Designing a minibinder against a flagellar gene repressor

A phenylalanine, flanked by a serine and a threonine where a helix begins, is the landmark of this binding site. It belongs to a DNA-binding transcriptional repressor of flagellar, motility and chemotaxis genes from Phyllobacteriaceae, and the sequence shown may be just one domain of that protein. All structures and effects on binding described here are computed, not measured.

Target sequence: MNAPLNHPLPLLDLDVLRTFVAIAETGSFTTAANAVFRTPSAVSMQIKKLEDILGRSVFARDARSVTLTTDGEMLLGYARRLLSINREVVSKFIIPDIVGVVRLGSPDDYGERVLHMS

Starting binder, 68 residues: SEEFLKFSQAVIDRFLLLVFNFDLFSPEIVEALDALEEATDFEQLEEASDKFREVFEELKRRRRRRSN

Computed backbone of the complex, before any changes:
Amino acid sequence: MNAPLNHPLPLLDLDVLRTFVAIAETGSFTTAANAVFRTPSAVSMQIKKLEDILGRSVFARDARSVTLTTDGEMLLGYARRLLSINREVVSKFIIPDIVGVVRLGSPDDYGERVLHMS
Amino acid sequence: SEEFLKFSQAVIDRFLLLVFNFDLFSPEIVEALDALEEATDFEQLEEASDKFREVFEELKRRRRRRSN
Repeated sequence: MNAPLNHPLPLLDLDVLRTFVAIAETGSFTTAANAVFRTPSAVSMQIKKLEDILGRSVFARDARSVTLTTDGEMLLGYARRLLSINREVVSKFIIPDIVGVVRLGSPDDYGERVLHMS
Repeated sequence: SEEFLKFSQAVIDRFLLLVFNFDLFSPEIVEALDALEEATDFEQLEEASDKFREVFEELKRRRRRRSN
């Protein structure tokens, strides 16, 4: 017998958590939006949706700058952990293409070591 | 220009902070933010900023009337 679906907790979107972390770390909606390749208005809507899902504000209402609430500070810790696990999982399957970085063993349209300053 | 981009980003950041502070998301605010994001020079940015302020202050007035 299956339980009613109204009991499952919501799933948080990792893209939204990445946006949240970017805002928290940069202190700027527009800087974060650029970092995640979205418009500032799209980023703001992601955060509004996140707060609606959680039923809590993650950014303070009365601040002159981007400021986390206590709930926002807690979420930041968890978001970093979830994103770290996501990076670890993806790295087992997808080797990042290195733009100007030398940690590859691929054929040397990059070179491996010499592109790195000696 | 780089000067314009830095200034427009600061304006948009300030306005987004205000929207969150007052919890005044609405279709009108989103439309006004989109116009700010589309501005390509100081004149367009000033015009979009004036429109944003007008919408924002009207939404604040509606909220004050209801909360009284």

The binder faces the target with its first two helices and the loop between them. Each mutant carries one or two swaps in the parent sequence, meaning the best binder so far, and is compared with it. Only an improvement replaces the parent.

Mutant 1. With Val30→Leu, the binder is predicted to bind the target about as readily as before. Both side chains rest against target Met45 from helix 2, so the extra carbon finds no new partner. Valine stays.

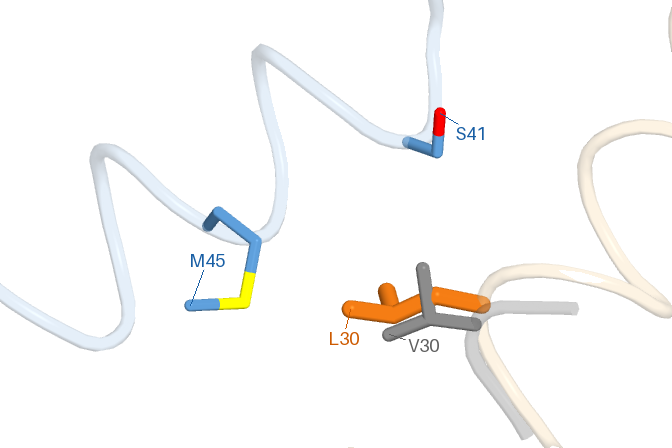
Val30→Leu beside target Ser41 and Met45, with the old side chain gray, the new one orange and target residues blue. Here and below, any dashes link polar atoms that lie close in one sampled model; the discussion ignores those that don't recur across predictions.

Mutant 2. For the Leu17→Met and Phe20→Leu variant, the modelled interface binds worse. In helix 1, Phe20 lies against target Phe29, Ser44 and Ile47 and makes a backbone hydrogen bond to Arg61, whereas leucine reaches only Lys48. Met17 exchanges target Arg64 and Ser65 for Phe29. Losing the broad aromatic ring is a plausible cause, though the pair does not isolate it. Both swaps are dropped.

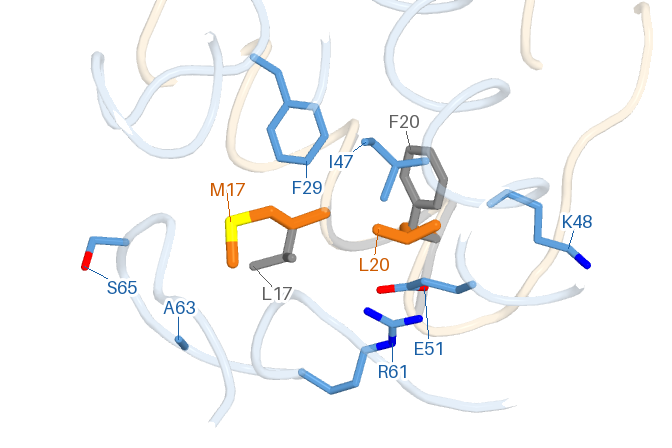
Leu17→Met and Phe20→Leu, with the old binder laid onto the new pose, near target Phe29, Ile47, Lys48 and Ser65.

Mutant 3. Asn21→Ser is expected to strengthen binding. Asparagine hydrogen-bonds to the backbone of target Ala63, while serine bonds to that of Asp62. Binder Leu17 also gains target Val66, although binder Phe25 loses Met45. The shorter polar side chain may let helix 1 settle better against this target loop. Ser21 enters the parent sequence.

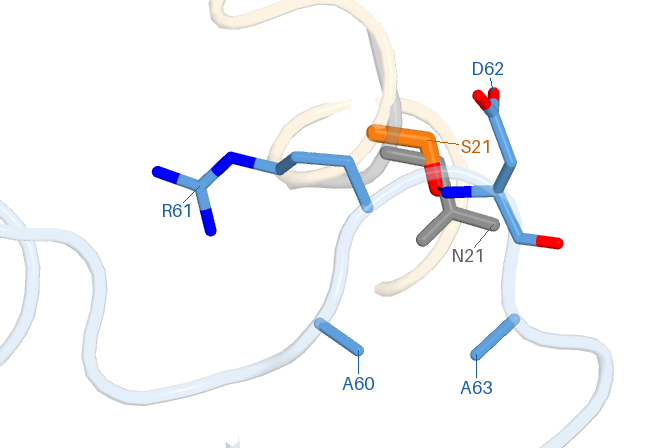
Asn21→Ser beside target Arg61, Asp62 and Ala63.

Mutant 4. Evaluated computationally, Gln9→Ala neither helps nor hurts binding. Alanine touches target Thr30 from helix 1 just as glutamine does, which suggests that the long amide side chain adds little. Gln9 remains.

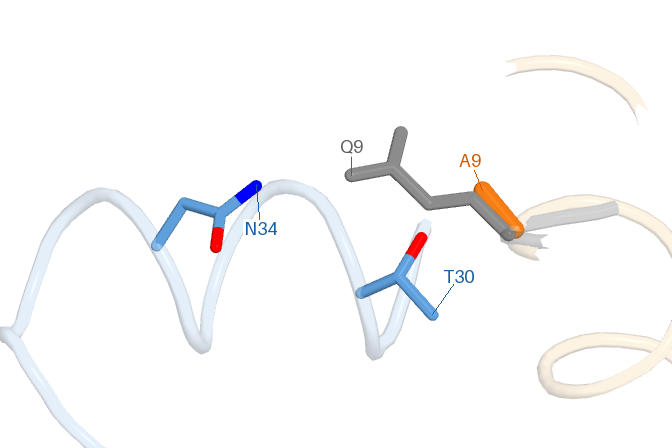
Gln9→Ala near target Thr30 and Asn34.

Mutant 5. Given Phe25→Ser, the binder is predicted to bind far less readily. From the binder's loop, the ring covers target Ser44 and Lys48, while serine only grazes Met45 and Lys48. Much of a lysine side chain is hydrocarbon, and a small hydroxyl-bearing residue is probably a poor cover for it. Binder Phe20 picks up Lys48 without repairing the loss, and Phe25 is kept.

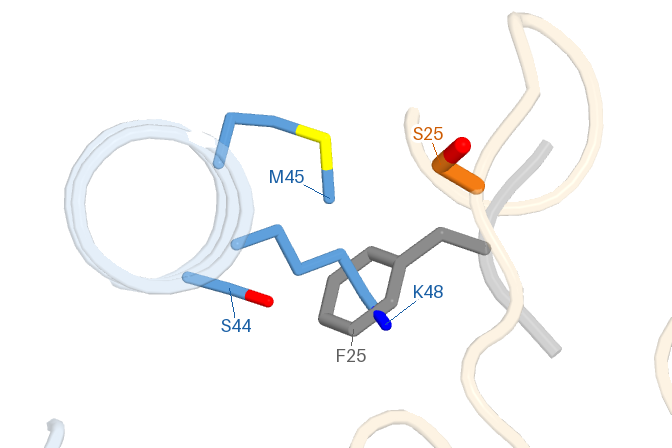
Phe25→Ser near target Ser44, Met45 and Lys48.

Mutant 6. For Phe7→Lys, the computed interface binds no differently. Neither residue keeps in contact with the target from this part of helix 1, which likely explains why so drastic a change in chemistry passes unnoticed. The parent is unchanged.

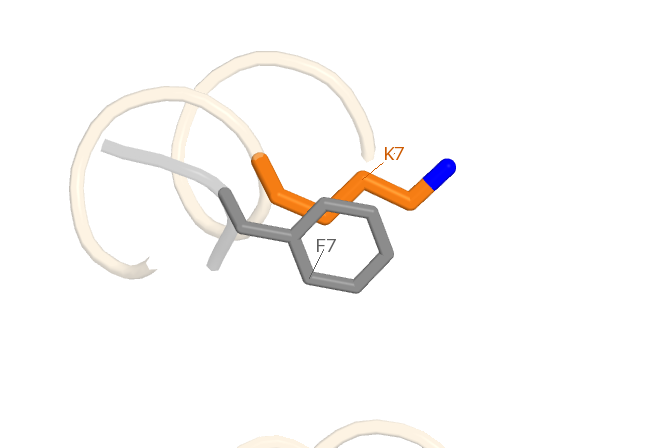
Phe7→Lys, with no target residue close enough to be drawn.

Mutant 7. Val30→Leu, now in the Ser21 parent, is expected to leave binding unchanged. Leucine again meets target Met45. Elsewhere, binder Phe25 regains Met45 and binder Glu37 loses a hydrogen bond to target Ser41, with no evident net effect. The swap is not adopted.

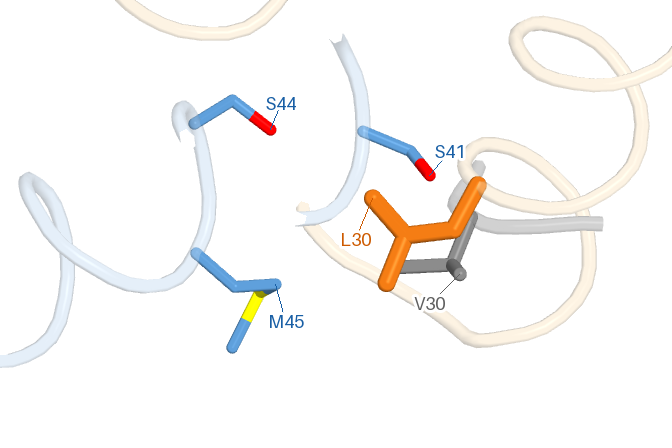
Val30→Leu beside target Ser41, Ser44 and Met45.

Mutant 8. Modelled together, Leu16→Tyr and Leu17→Phe hurt binding greatly. In the parent, both helix 1 leucines touch target Phe29, and Leu17 also meets Ser65 and Val66. The mutant cannot be placed reliably on the target, so its contacts are unknown. Two adjacent rings may be too bulky here. Both leucines stay.

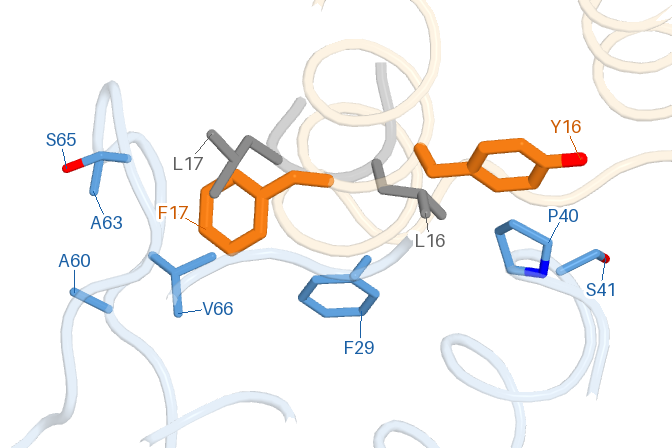
Leu16→Tyr and Leu17→Phe near target Phe29, Pro40, Ser65 and Val66.

Mutant 9. Carrying Leu17→Ile, the binder is predicted to bind much as before. Isoleucine retains target Ser65 and Val66 and trades Phe29 for Ala63. This loop seems to accept either shape of aliphatic side chain, and the parent keeps leucine.

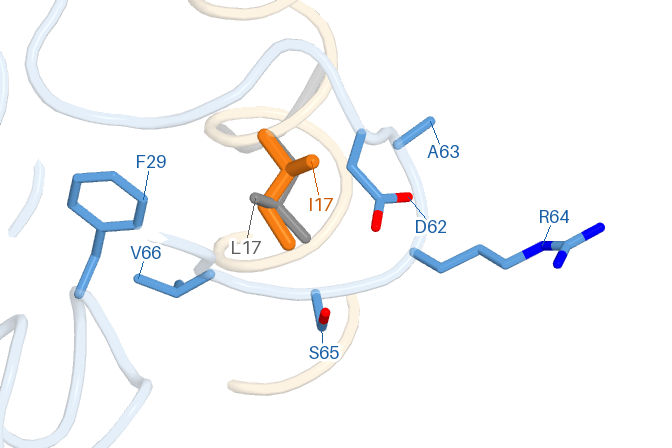
Leu17→Ile near target Phe29, Ala63, Ser65 and Val66.

Mutant 10. For Leu16→Glu, the modelled interface binds far worse. Glutamate keeps the contact with target Phe29, adds Pro40, and hydrogen-bonds to Ser44 and the Ser41 backbone. These bonds probably cannot repay the cost of stripping water from a carboxylate beside nonpolar rings: more contacts need not make a better interface. Leu16 is retained.

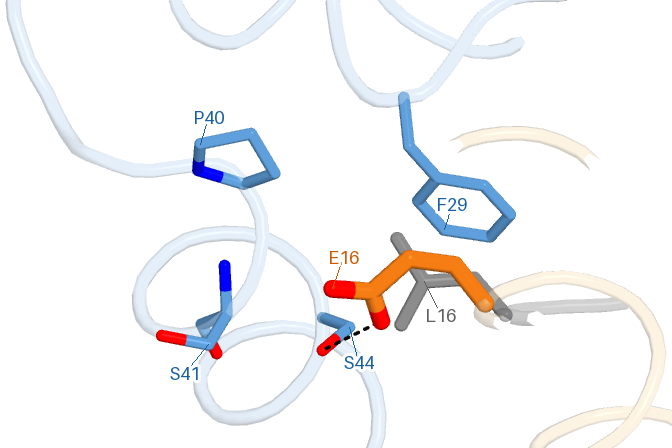
Leu16→Glu among target Phe29, Pro40, Ser41 and Ser44.

Mutant 11. Glu37→Asp is expected to strengthen binding. The shorter acid in helix 2 still touches target Pro40 but gives up its hydrogen bonds to Ser41. Meanwhile, binder Ser21 gains a bond to the side chain of target Asp62, and binder Phe25 recovers Met45. The local contacts do not explain the gain, which may reflect better seating overall. Asp37 is carried forward.

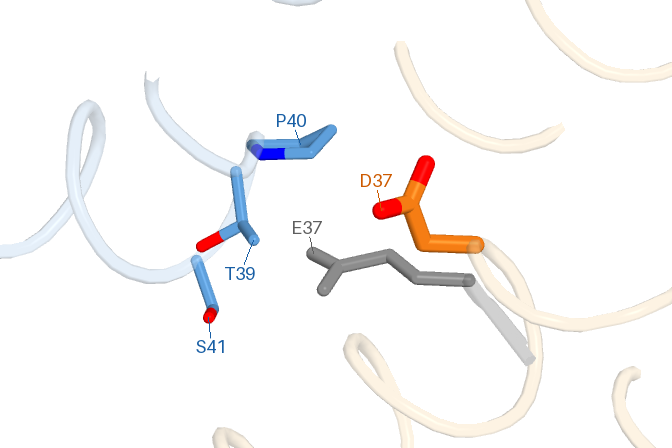
Glu37→Asp beside target Thr39, Pro40 and Ser41.

Mutant 12. Evaluated as a pair, Leu16→Ile and Val30→Leu help predicted binding. Ile16 spans target Phe29 and Pro40, where leucine touched only Phe29, and Leu30 reaches Ser41 as well as Met45. Binder Phe20 gains target Lys48, while binder Leu17 loses Phe29. Val30→Leu was neutral in earlier parents, which hints at a role for isoleucine, but Ile16 is untested alone. Both join the parent sequence.

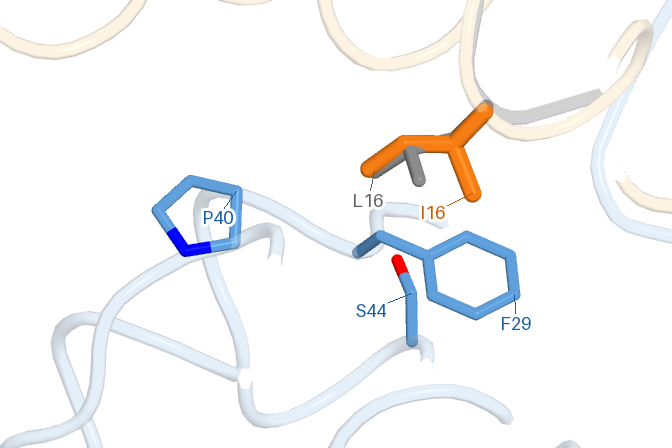
Leu16→Ile beside target Phe29, Pro40 and Ser44.

Mutant 13. With Ile12→Val, the binder is predicted to bind as readily as before. The smaller helix 1 residue preserves contact with target Thr30 and Pro40. Binder Asp34 gains a hydrogen bond to the target Ser41 backbone, while binder Ile16 loses Pro40 and Leu33 loses Ser41. These shifts may cancel. Ile12 stays.

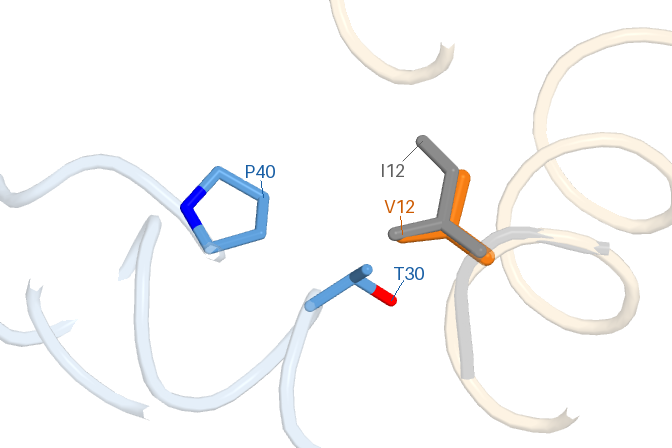
Ile12→Val beside target Thr30 and Pro40.

Mutant 14. For the Arg14→Ala and Asp34→Arg variant, the computed interface binds worse. Arg14 only brushes target Ala63 from helix 1, and alanine makes no lasting contact. In helix 2, Asp34 hydrogen-bonds to target Ser41, which arginine merely skims. The Ser21 bond to the target Asp62 side chain and the Leu30 contact with Ser41 also disappear. Losing Asp34 looks the likelier cause, but neither swap is isolated, and neither is kept.

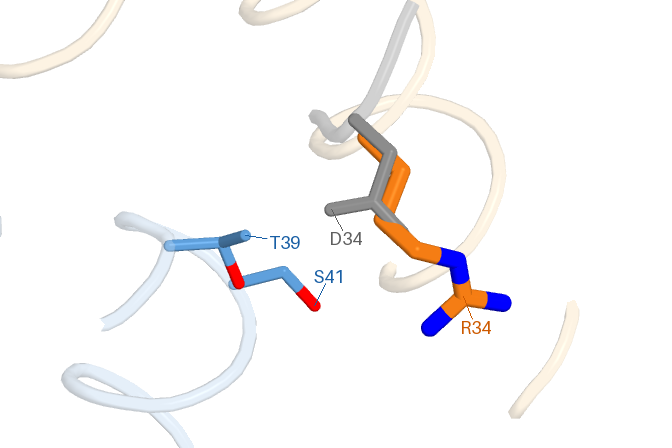
Asp34→Arg near target Thr39 and Ser41.

Mutant 15. Ile12→Val with Arg62→Glu is expected to leave binding unchanged. Valine reproduces the contacts and shifts of mutant 13. Binder position 62, in helix 3, stays clear of the target with either charge, so the reversal appears immaterial. The parent stands.

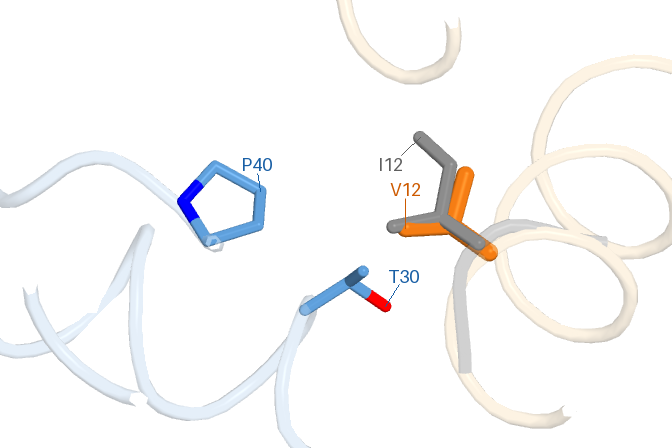
Ile12→Val next to target Thr30 and Pro40.

Mutant 16. Assessed in the model, Arg53→Met and Glu57→Asn together neither help nor hurt binding. Both positions lie in helix 3 and engage the target neither before nor after, so removing their charges presumably leaves the interface undisturbed. Neither swap is adopted.

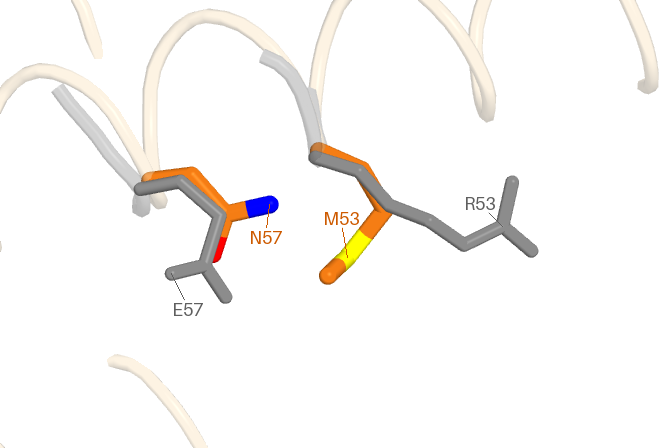
Arg53→Met and Glu57→Asn, with no target residue near enough to be drawn.

Mutant 17. Given Leu17→Phe and Phe20→Tyr, the binder is predicted to bind far less readily. Phe17 leaves target Ser65 and Val66 for Ala63 and Arg64. Tyr20 keeps target Ile47 and the backbone bond to Arg61, but abandons Phe29, Ser44 and Lys48, forming hydrogen bonds to Glu51 and the Phe59 backbone. The hydroxyl may draw the ring out of its seat. However, Phe17 also appears in mutant 8 and could contribute to both losses. Both swaps are discarded.

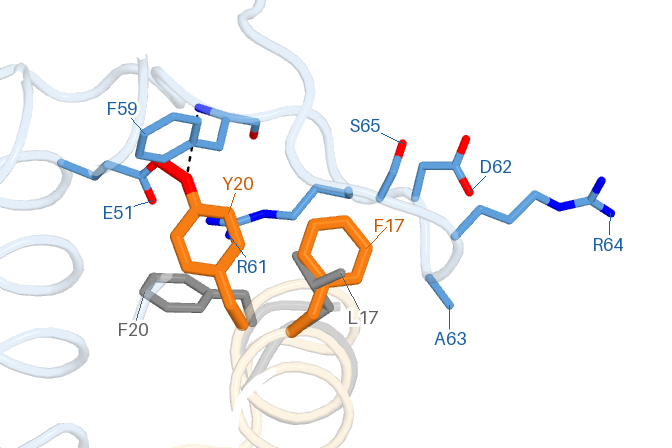
Leu17→Phe and Phe20→Tyr near target Glu51, Phe59, Arg61, Ala63 and Arg64.

Mutant 18. For Asp13→Ser, the modelled interface binds far worse. From helix 1, aspartate hydrogen-bonds to the side chains of target Ser28 and Thr30 and to the backbone of Phe29 and Thr30. A carboxylate suits the start of a helix, where backbone NH groups lack partners. Serine, shorter and uncharged, only skims these residues and apparently cannot provide such a cap. Asp13 stays.

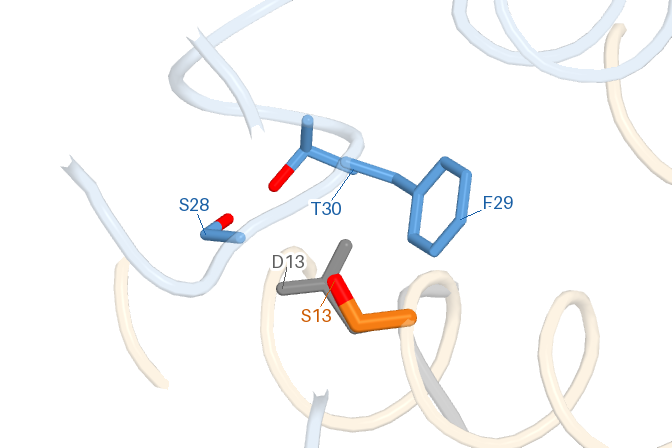
Asp13→Ser beside target Ser28, Phe29 and Thr30.

Mutant 19. Leu17→Met is expected to leave binding unchanged. Methionine lies against target Ser65 and Val66 as leucine does. Although the parent has since changed, this tolerance points to Phe20→Leu as the likelier cause of the loss in mutant 2. Leu17 remains.

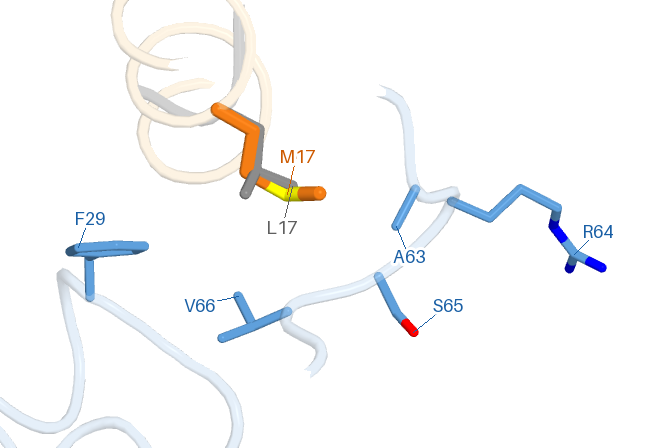
Leu17→Met near target Phe29, Ser65 and Val66.

The best design is mutant 12, which differs from the start by Leu16→Ile, Asn21→Ser, Val30→Leu and Glu37→Asp. Its interface is modelled with confidence, and it is predicted to bind far better than the starting binder.

Final binder: SEEFLKFSQAVIDRFILLVFSFDLFSPEILEALDALDEATDFEQLEEASDKFREVFEELKRRRRRRSN

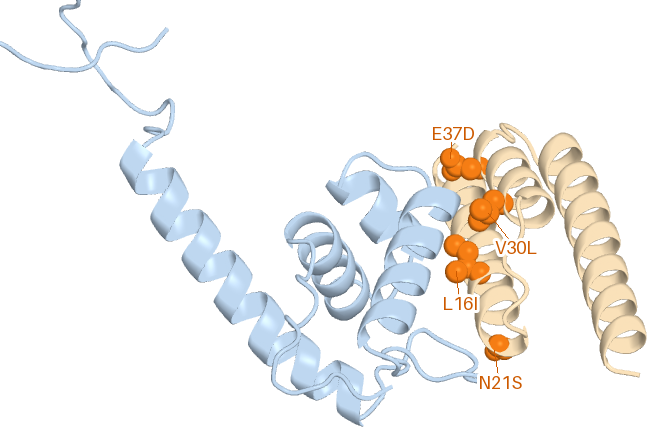
The whole final complex, with the target pale blue, the binder pale orange and side chains that differ from the start as orange spheres.

For this target, the predictions favor a nonpolar center with short polar residues around it. The clearest needs are binder Asp13, capping the target helix at Ser28 to Thr30, and Phe25, covering target Ser44 and Lys48. Between them, the models favor isoleucine or leucine at position 16 against target Phe29, and phenylalanine at 20 against Phe29 and Ile47, though position 20 was changed only in pairs. Position 17 accepts leucine, isoleucine or methionine against target Ser65 and Val66, position 12 accepts isoleucine or valine, and position 30 suits an aliphatic residue against Met45.

At the edges, the predictions favor Ser21 beside target Asp62, Asp37 beside Pro40 and, less certainly, Asp34 bonded to Ser41. Binder positions 7 and 9 and the tested sites in helix 3 appear to matter little. The changes to avoid are serine at 13 or 25, a buried acid at 16 and, on the evidence of paired swaps, aromatic rings at 16 and 17 or leucine or tyrosine at 20.